# Reading side-chain replacements in a metallopeptidase minibinder

The binder covers a mostly helical surface of a bacterial metallopeptidase family protein, where aromatic and small nonpolar side chains lie beside histidines, charged residues and loops.

Target sequence: MTLSKEAFEKLVAEGFERLPQWVREKIKNVALLVEDEPSKEVRKREGLRRNETLLGYYHGIPLSARGEHYGVGPTMPDTITLYQMPIEEAAFDNIGSYELPIFHDAVRSVVAETIWHEFAHHFGMDEGEVRRREQGRRDRVE

Starting minibinder, 74 residues: SEEALEIAKELLELFKDGYAFAKARGADKKLLEELKKAIERAQNAVDAGASEDEIFRLLGEAMDVVDKIFGKYR

Binder helices 1 and 3 meet target W22, W116, H117, F123 and their neighbours, and a short tail follows helix 3. Every structure and outcome here reflects a computational prediction, not a laboratory measurement. Each mutant is built on the working design, the best so far, and its replacements are kept only where stated.

## M63S + R74I: M63->S + R74->I

Binder M63, in helix 3, rests on target A120 and H121, while tail residue R74 grazes the surface. With serine and isoleucine there, which way would binding move?

Result: Sharply downward, the prediction says. S63 has no stable contact and I74 only brushes target T53, so lost methionine packing is a plausible cause.

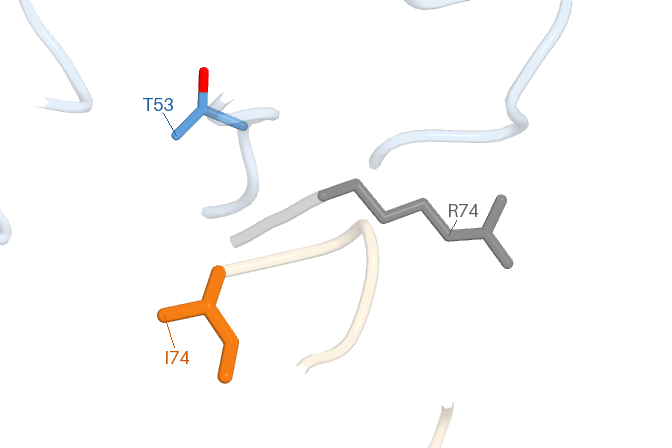
R74->I near target T53, with the old binder laid onto the new pose (old side chain gray, new orange, target blue). The close-ups each come from a single predicted structure, whose polar contacts are dashed; the description keeps to bonds found in a majority of the models.

## D17->E + F70->Y

Binder D17 (helix 1) touches target P20, and F70 (helix 3) meets target W116 and H117. Does this mutant gain or lose affinity?

Result: It loses predicted affinity. Those contacts persist, and Y70 adds a hydrogen bond to target E113, so the contacts leave the decline unexplained.

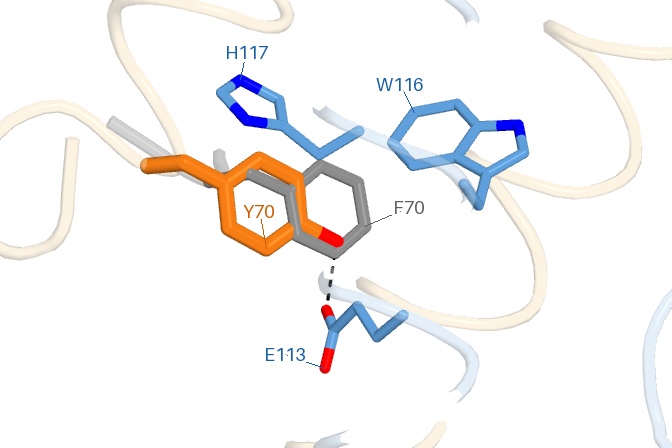
F70->Y with target E113, W116 and H117.

## E10->W + M63->F

Binder E10, in helix 1, lies against target W22 and F123 and pairs with K26; binder M63 covers target A120 and H121. Is binding lower or higher with two aromatics?

Result: Much lower, as modelled. W10 gives up the salt bridge and target W22, F63 keeps methionine's partners, and binder E3 nears target E134. Poorer charge pairing may contribute.

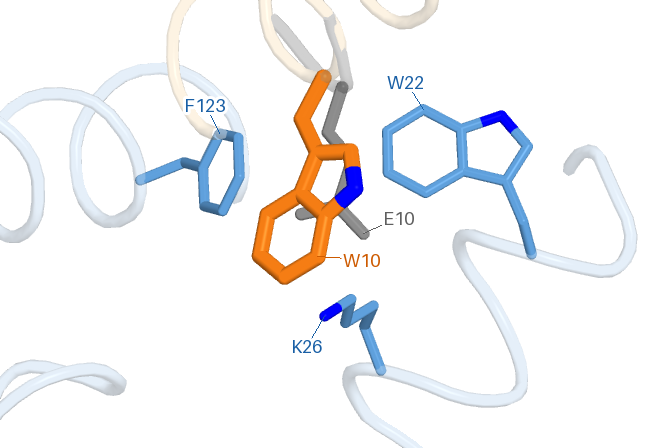
E10->W with target W22, K26 and F123.

## F21->M

Binder F21, in helix 1, sits against target L19, A112, E113 and W116. Does methionine damage the interface?

Result: No, binding is predicted to benefit, and M21 is kept. It touches only target E113 and W116, but a flexible chain may fit more comfortably than a rigid ring.

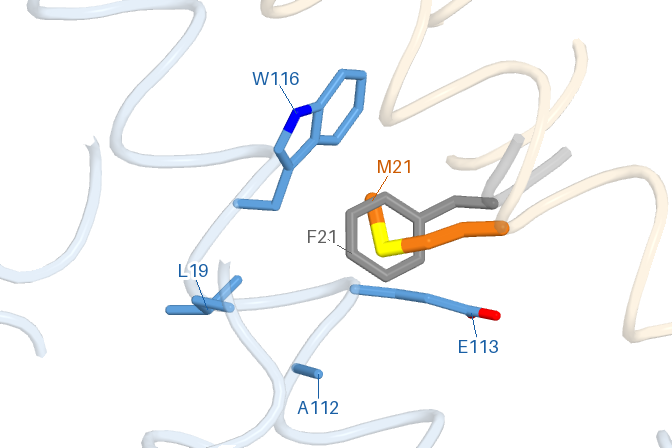
F21->M with target L19, A112, E113 and W116.

## R25->D + R74->W

Binder R25, in helix 1, forms a salt bridge with target E113 and a hydrogen bond with N94; binder R74 touches target L54. Would this mutant lose its grip?

Result: Yes, its predicted grip loosens greatly. It cannot be placed reliably, so its contacts are unknown, though aspartate could repel target E113.

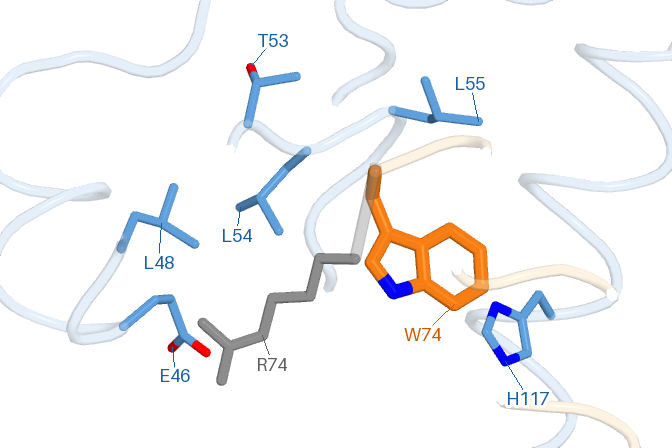
R74->W laid onto the earlier design's pose, near target E46, L48, T53, L54, L55 and H117.

## I7->H + F70->N

Binder I7, in helix 1, meets target F123 and E127, while F70 covers target E113, W116 and H117. If both turn polar, where does binding go?

Result: Upward, in the model, and both replacements are kept. H7 retains its neighbours and hydrogen-bonds to the backbone of target F123, while N70 bonds to target H117. Either bond could be helping.

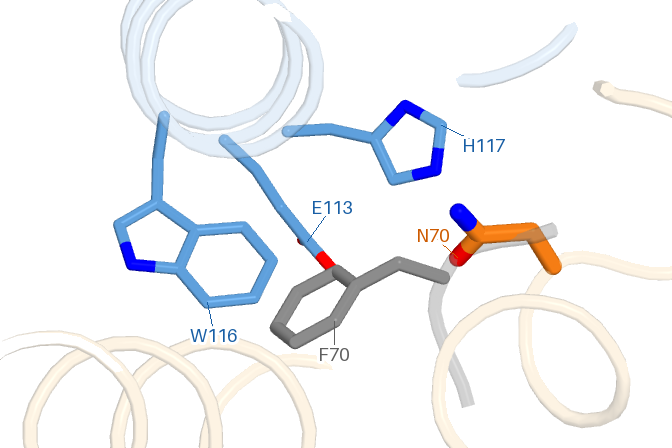
F70->N with target E113, W116 and H117.

## H7->K + L14->Y

Binder H7 holds that backbone bond, and L14, also in helix 1, nestles among target W22, W116, F119 and A120. Is affinity gained or lost?

Result: Much predicted affinity is lost. K7 trades the bond for a salt bridge to target E127, and Y14 loses target W22 and F119. Tyrosine may be too bulky here, though either replacement could be responsible.

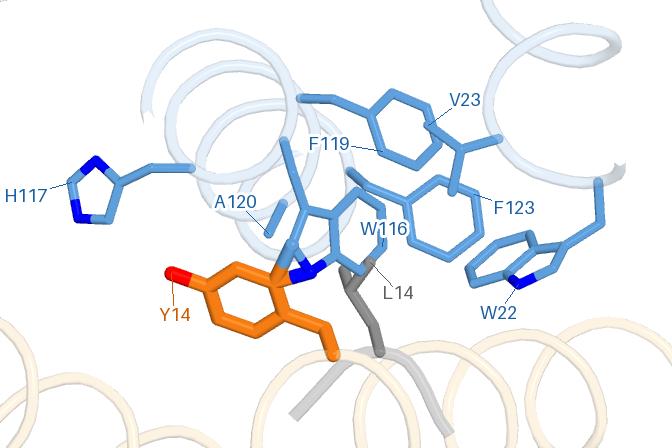
L14->Y among target W22, W116, F119, A120 and F123.

## N70->D

Binder N70 hydrogen-bonds to target H117. Is binding lower or higher with an acid in place of the amide?

Result: Lower, by prediction. The bond survives, but binder M21 loses target A112. The added negative charge may be unwelcome near target E113.

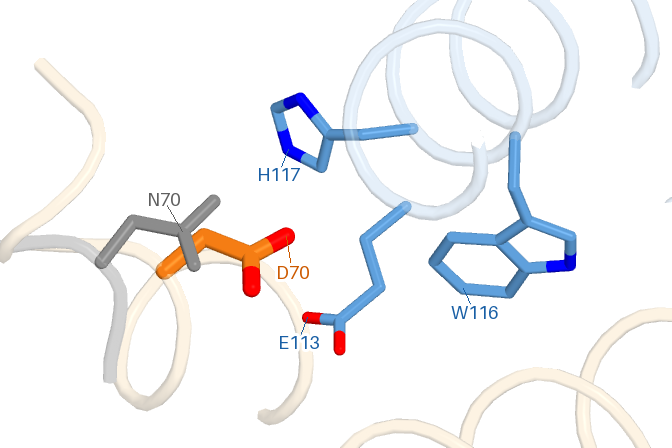
N70->D with target E113, W116 and H117.

## E10->D + D53->G

Binder E10 and D53 (helix 3) form salt bridges with target K26 and R131, respectively. Does shortening both harm the interface?

Result: No, predicted binding holds about level. D10 touches target W22 and F123, and G53 makes a backbone hydrogen bond with target R131. Both bridges vanish, suggesting neither is essential.

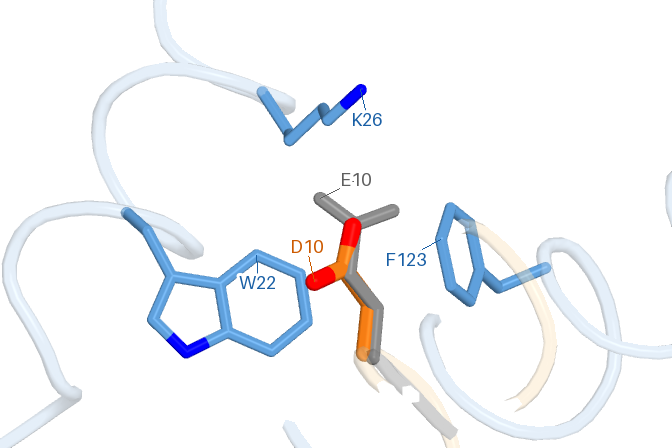
E10->D with target W22, K26 and F123.

## E2->Y + R25->Y

Binder E2, early in helix 1, has no lasting contact, while R25 touches target N94 and pairs with E113. Would two tyrosines loosen the grip?

Result: Yes, greatly, in the model. Y2 remains unengaged, Y25 hydrogen-bonds to target N94, and the binder shifts position. Losing the salt bridge may remove an anchor.

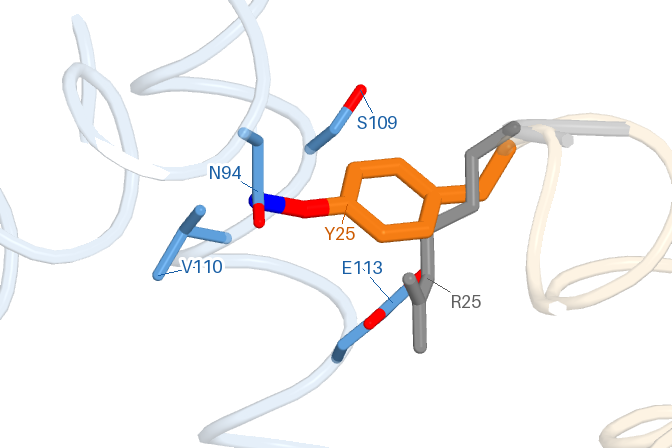
R25->Y with target N94, S109, V110 and E113, the old binder laid onto the new pose.

## S1->K + L11->I

The binder's terminal S1 hydrogen-bonds to target E134, and L11, in helix 1, lies on target F123 and G124. Which way would this mutant move binding?

Result: Far downward, as computed. K1 disengages, I11 keeps leucine's neighbours, and binder R74 loses its bond to target G47. The lost bonds or isoleucine's weaker helix preference could be responsible.

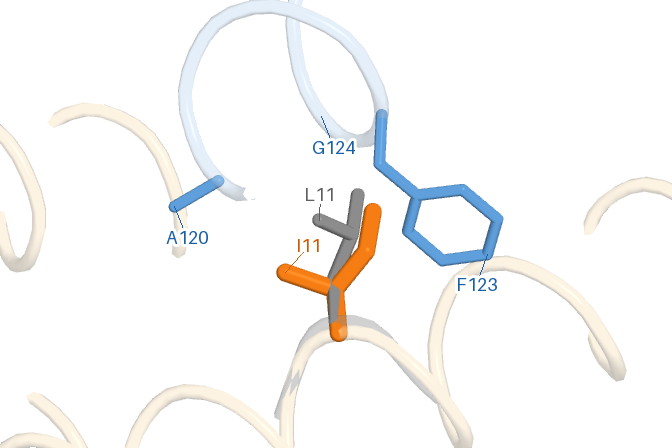
L11->I with target A120, F123 and G124.

## H7->I + V66->L

Binder H7 bonds to the backbone of target F123, and V66, in helix 3, touches target W116. Does this mutant gain or lose affinity?

Result: Predicted affinity falls steeply. Both positions still pack, but I7 lacks the bond, and binder E10, L11 and M21 lose contacts. The missing bond and leucine's extra bulk may both matter.

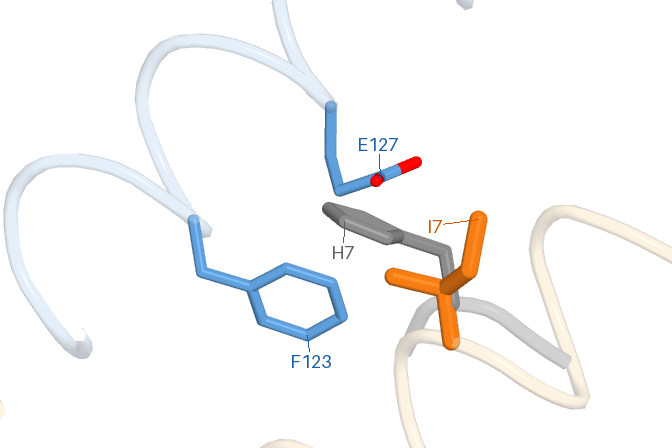
H7->I with target F123 and E127.

## E13->D + R25->P

Binder E13, in helix 1, skims target W22, while R25 pairs with target E113. Is binding lower or higher afterward?

Result: Far lower, by prediction. D13 stays marginal and P25 has no stable contact. Proline removes the salt bridge and probably disturbs the helix.

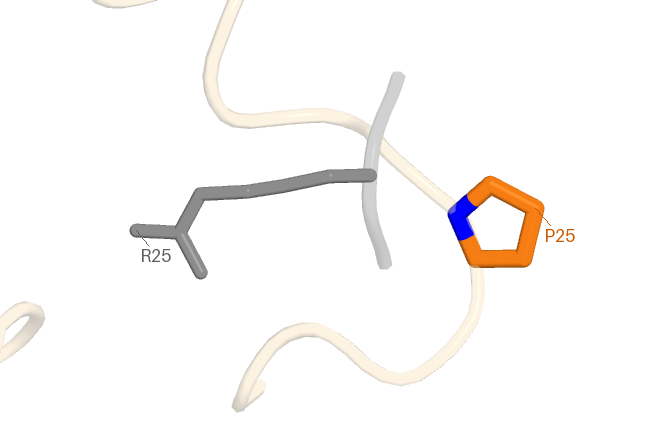
R25->P, with the old binder laid onto the new pose and no target residue close enough to draw.

## F15->W + G18->S

In binder helix 1, F15 leans on target W116 and G18 just reaches it. Does enlarging both damage the interface?

Result: Yes, modelled binding suffers badly. W15 adds target A120 and S18 makes only glancing contact, while binder H7's bond moves from target F123 to E127. Crowding may be nudging the helix.

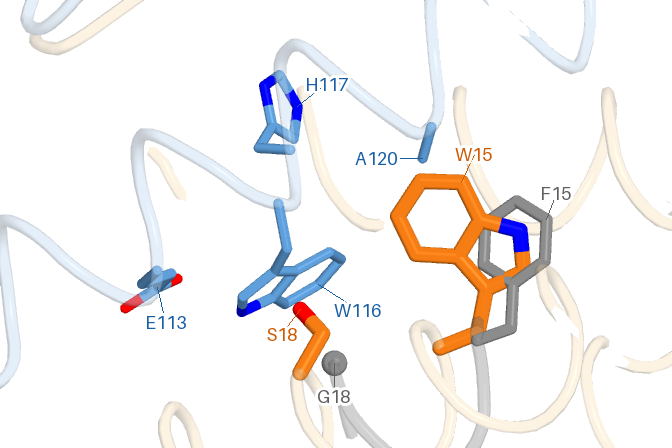
F15->W + G18->S with target E113, W116, H117 and A120.

## Y73->K

In the binder's tail, Y73 lies against target T53, L55, E89 and A90 and hydrogen-bonds to D93. Would lysine weaken the grip?

Result: Yes, the predicted grip loosens. K73 merely brushes target E52 and L54, and binder N70, K72 and R74 lose hydrogen bonds. The ring probably steadies the whole tail.

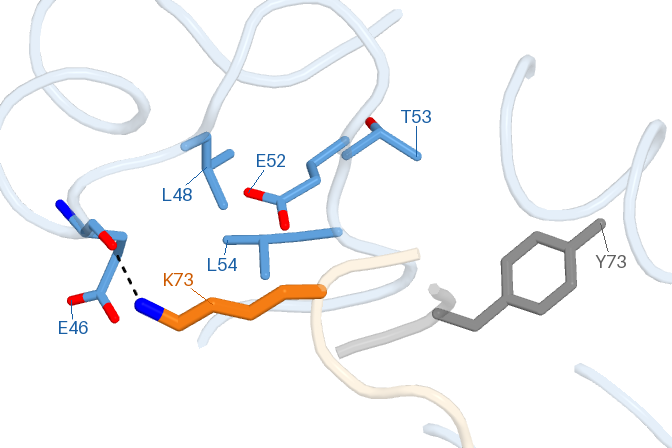
Y73->K near target E46, L48, E52, T53 and L54, the old binder laid onto the new pose.

## E13->Q + D17->V

Binder E13 hardly reaches target W22, and D17 rests on target P20. If the working design sheds both charges, where does binding go?

Result: Upward, as predicted, and both replacements are kept. Q13 settles against target W22, and V17 against target P20, W22 and W116. Uncharged side chains likely suit this nonpolar patch.

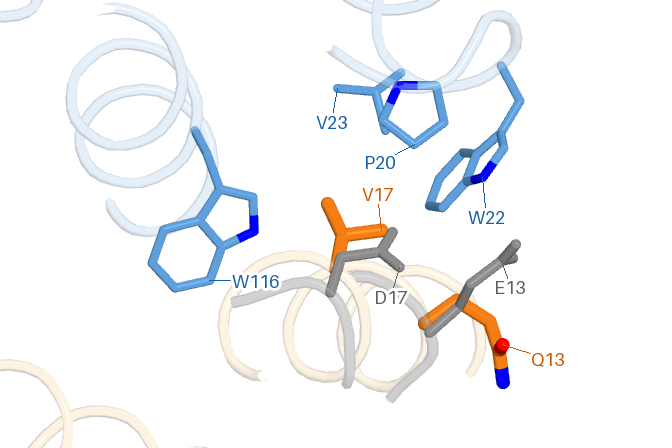
E13->Q + D17->V with target P20, W22, V23 and W116.

## E3->H + V66->L

Binder E3, in helix 1, sits near the like-charged target E134, and V66 touches target W116. Is affinity gained or lost?

Result: Predicted affinity is lost. H3 grazes target E127, and L66 adds target H117. These contacts offer no clear explanation, although both mutants carrying L66 decline.

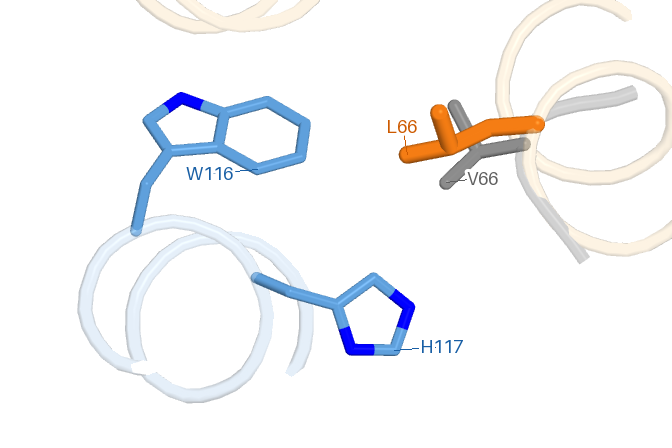
V66->L with target W116 and H117.

## M21->H + R74->V

Binder M21 now meets target L19, A112, E113 and W116. Binder R74 pairs with target E52 and bonds to the backbones of E46, G47 and T53. Is binding lower or higher in this mutant?

Result: Much lower, in the model. H21 gains target R18 but loses A112 and W116, while V74 only skims target N51 and E52. Poorer packing and a loosened tail may both contribute.

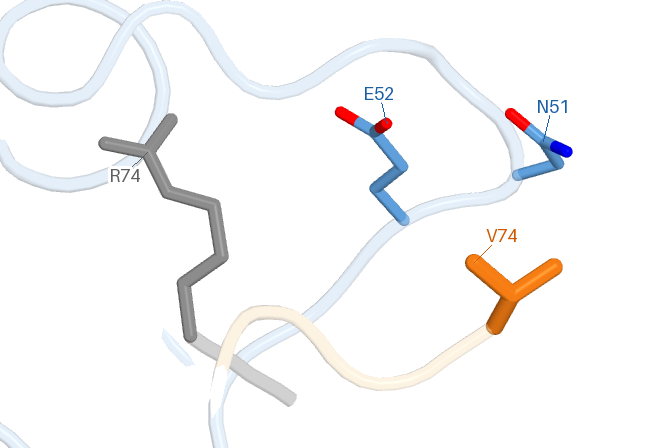
R74->V near target N51 and E52, the old binder laid onto the new pose.

## The resulting design

The best design carries I7->H + E13->Q + D17->V + F21->M + F70->N and is predicted to bind far better than the start, with a confidently modelled interface.

Final sequence: SEEALEHAKELLQLFKVGYAMAKARGADKKLLEELKKAIERAQNAVDAGASEDEIFRLLGEAMDVVDKINGKYR

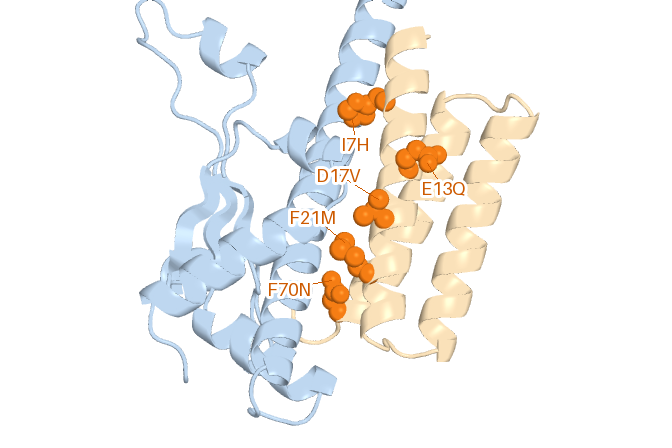
The whole final complex, target pale blue and binder pale orange, with side chains that differ from the start as orange spheres.

## What this target wants

In binder helix 1, the predictions favor nonpolar L11, L14, F15, V17 and flexible M21, with neutral Q13, along target W22, W116 and F123. Polar residues flank this strip: binder H7 bonds to the target backbone, and positive R25 pairs with target E113.

In helix 3, they favor M63 and V66 for packing and neutral N70 for bonding to target H117. In the tail, they favor aromatic Y73 beside target D93 and positive R74 beside target E52. The salt bridges of binder E10 and D53 appear dispensable.

They disfavor aspartate at binder position 70 and lysine at 73. Replacing R25, M63 or R74, or adding bulk at 14, 15, 18 or 66, also looks costly, but that evidence comes from paired replacements and cannot assign individual blame.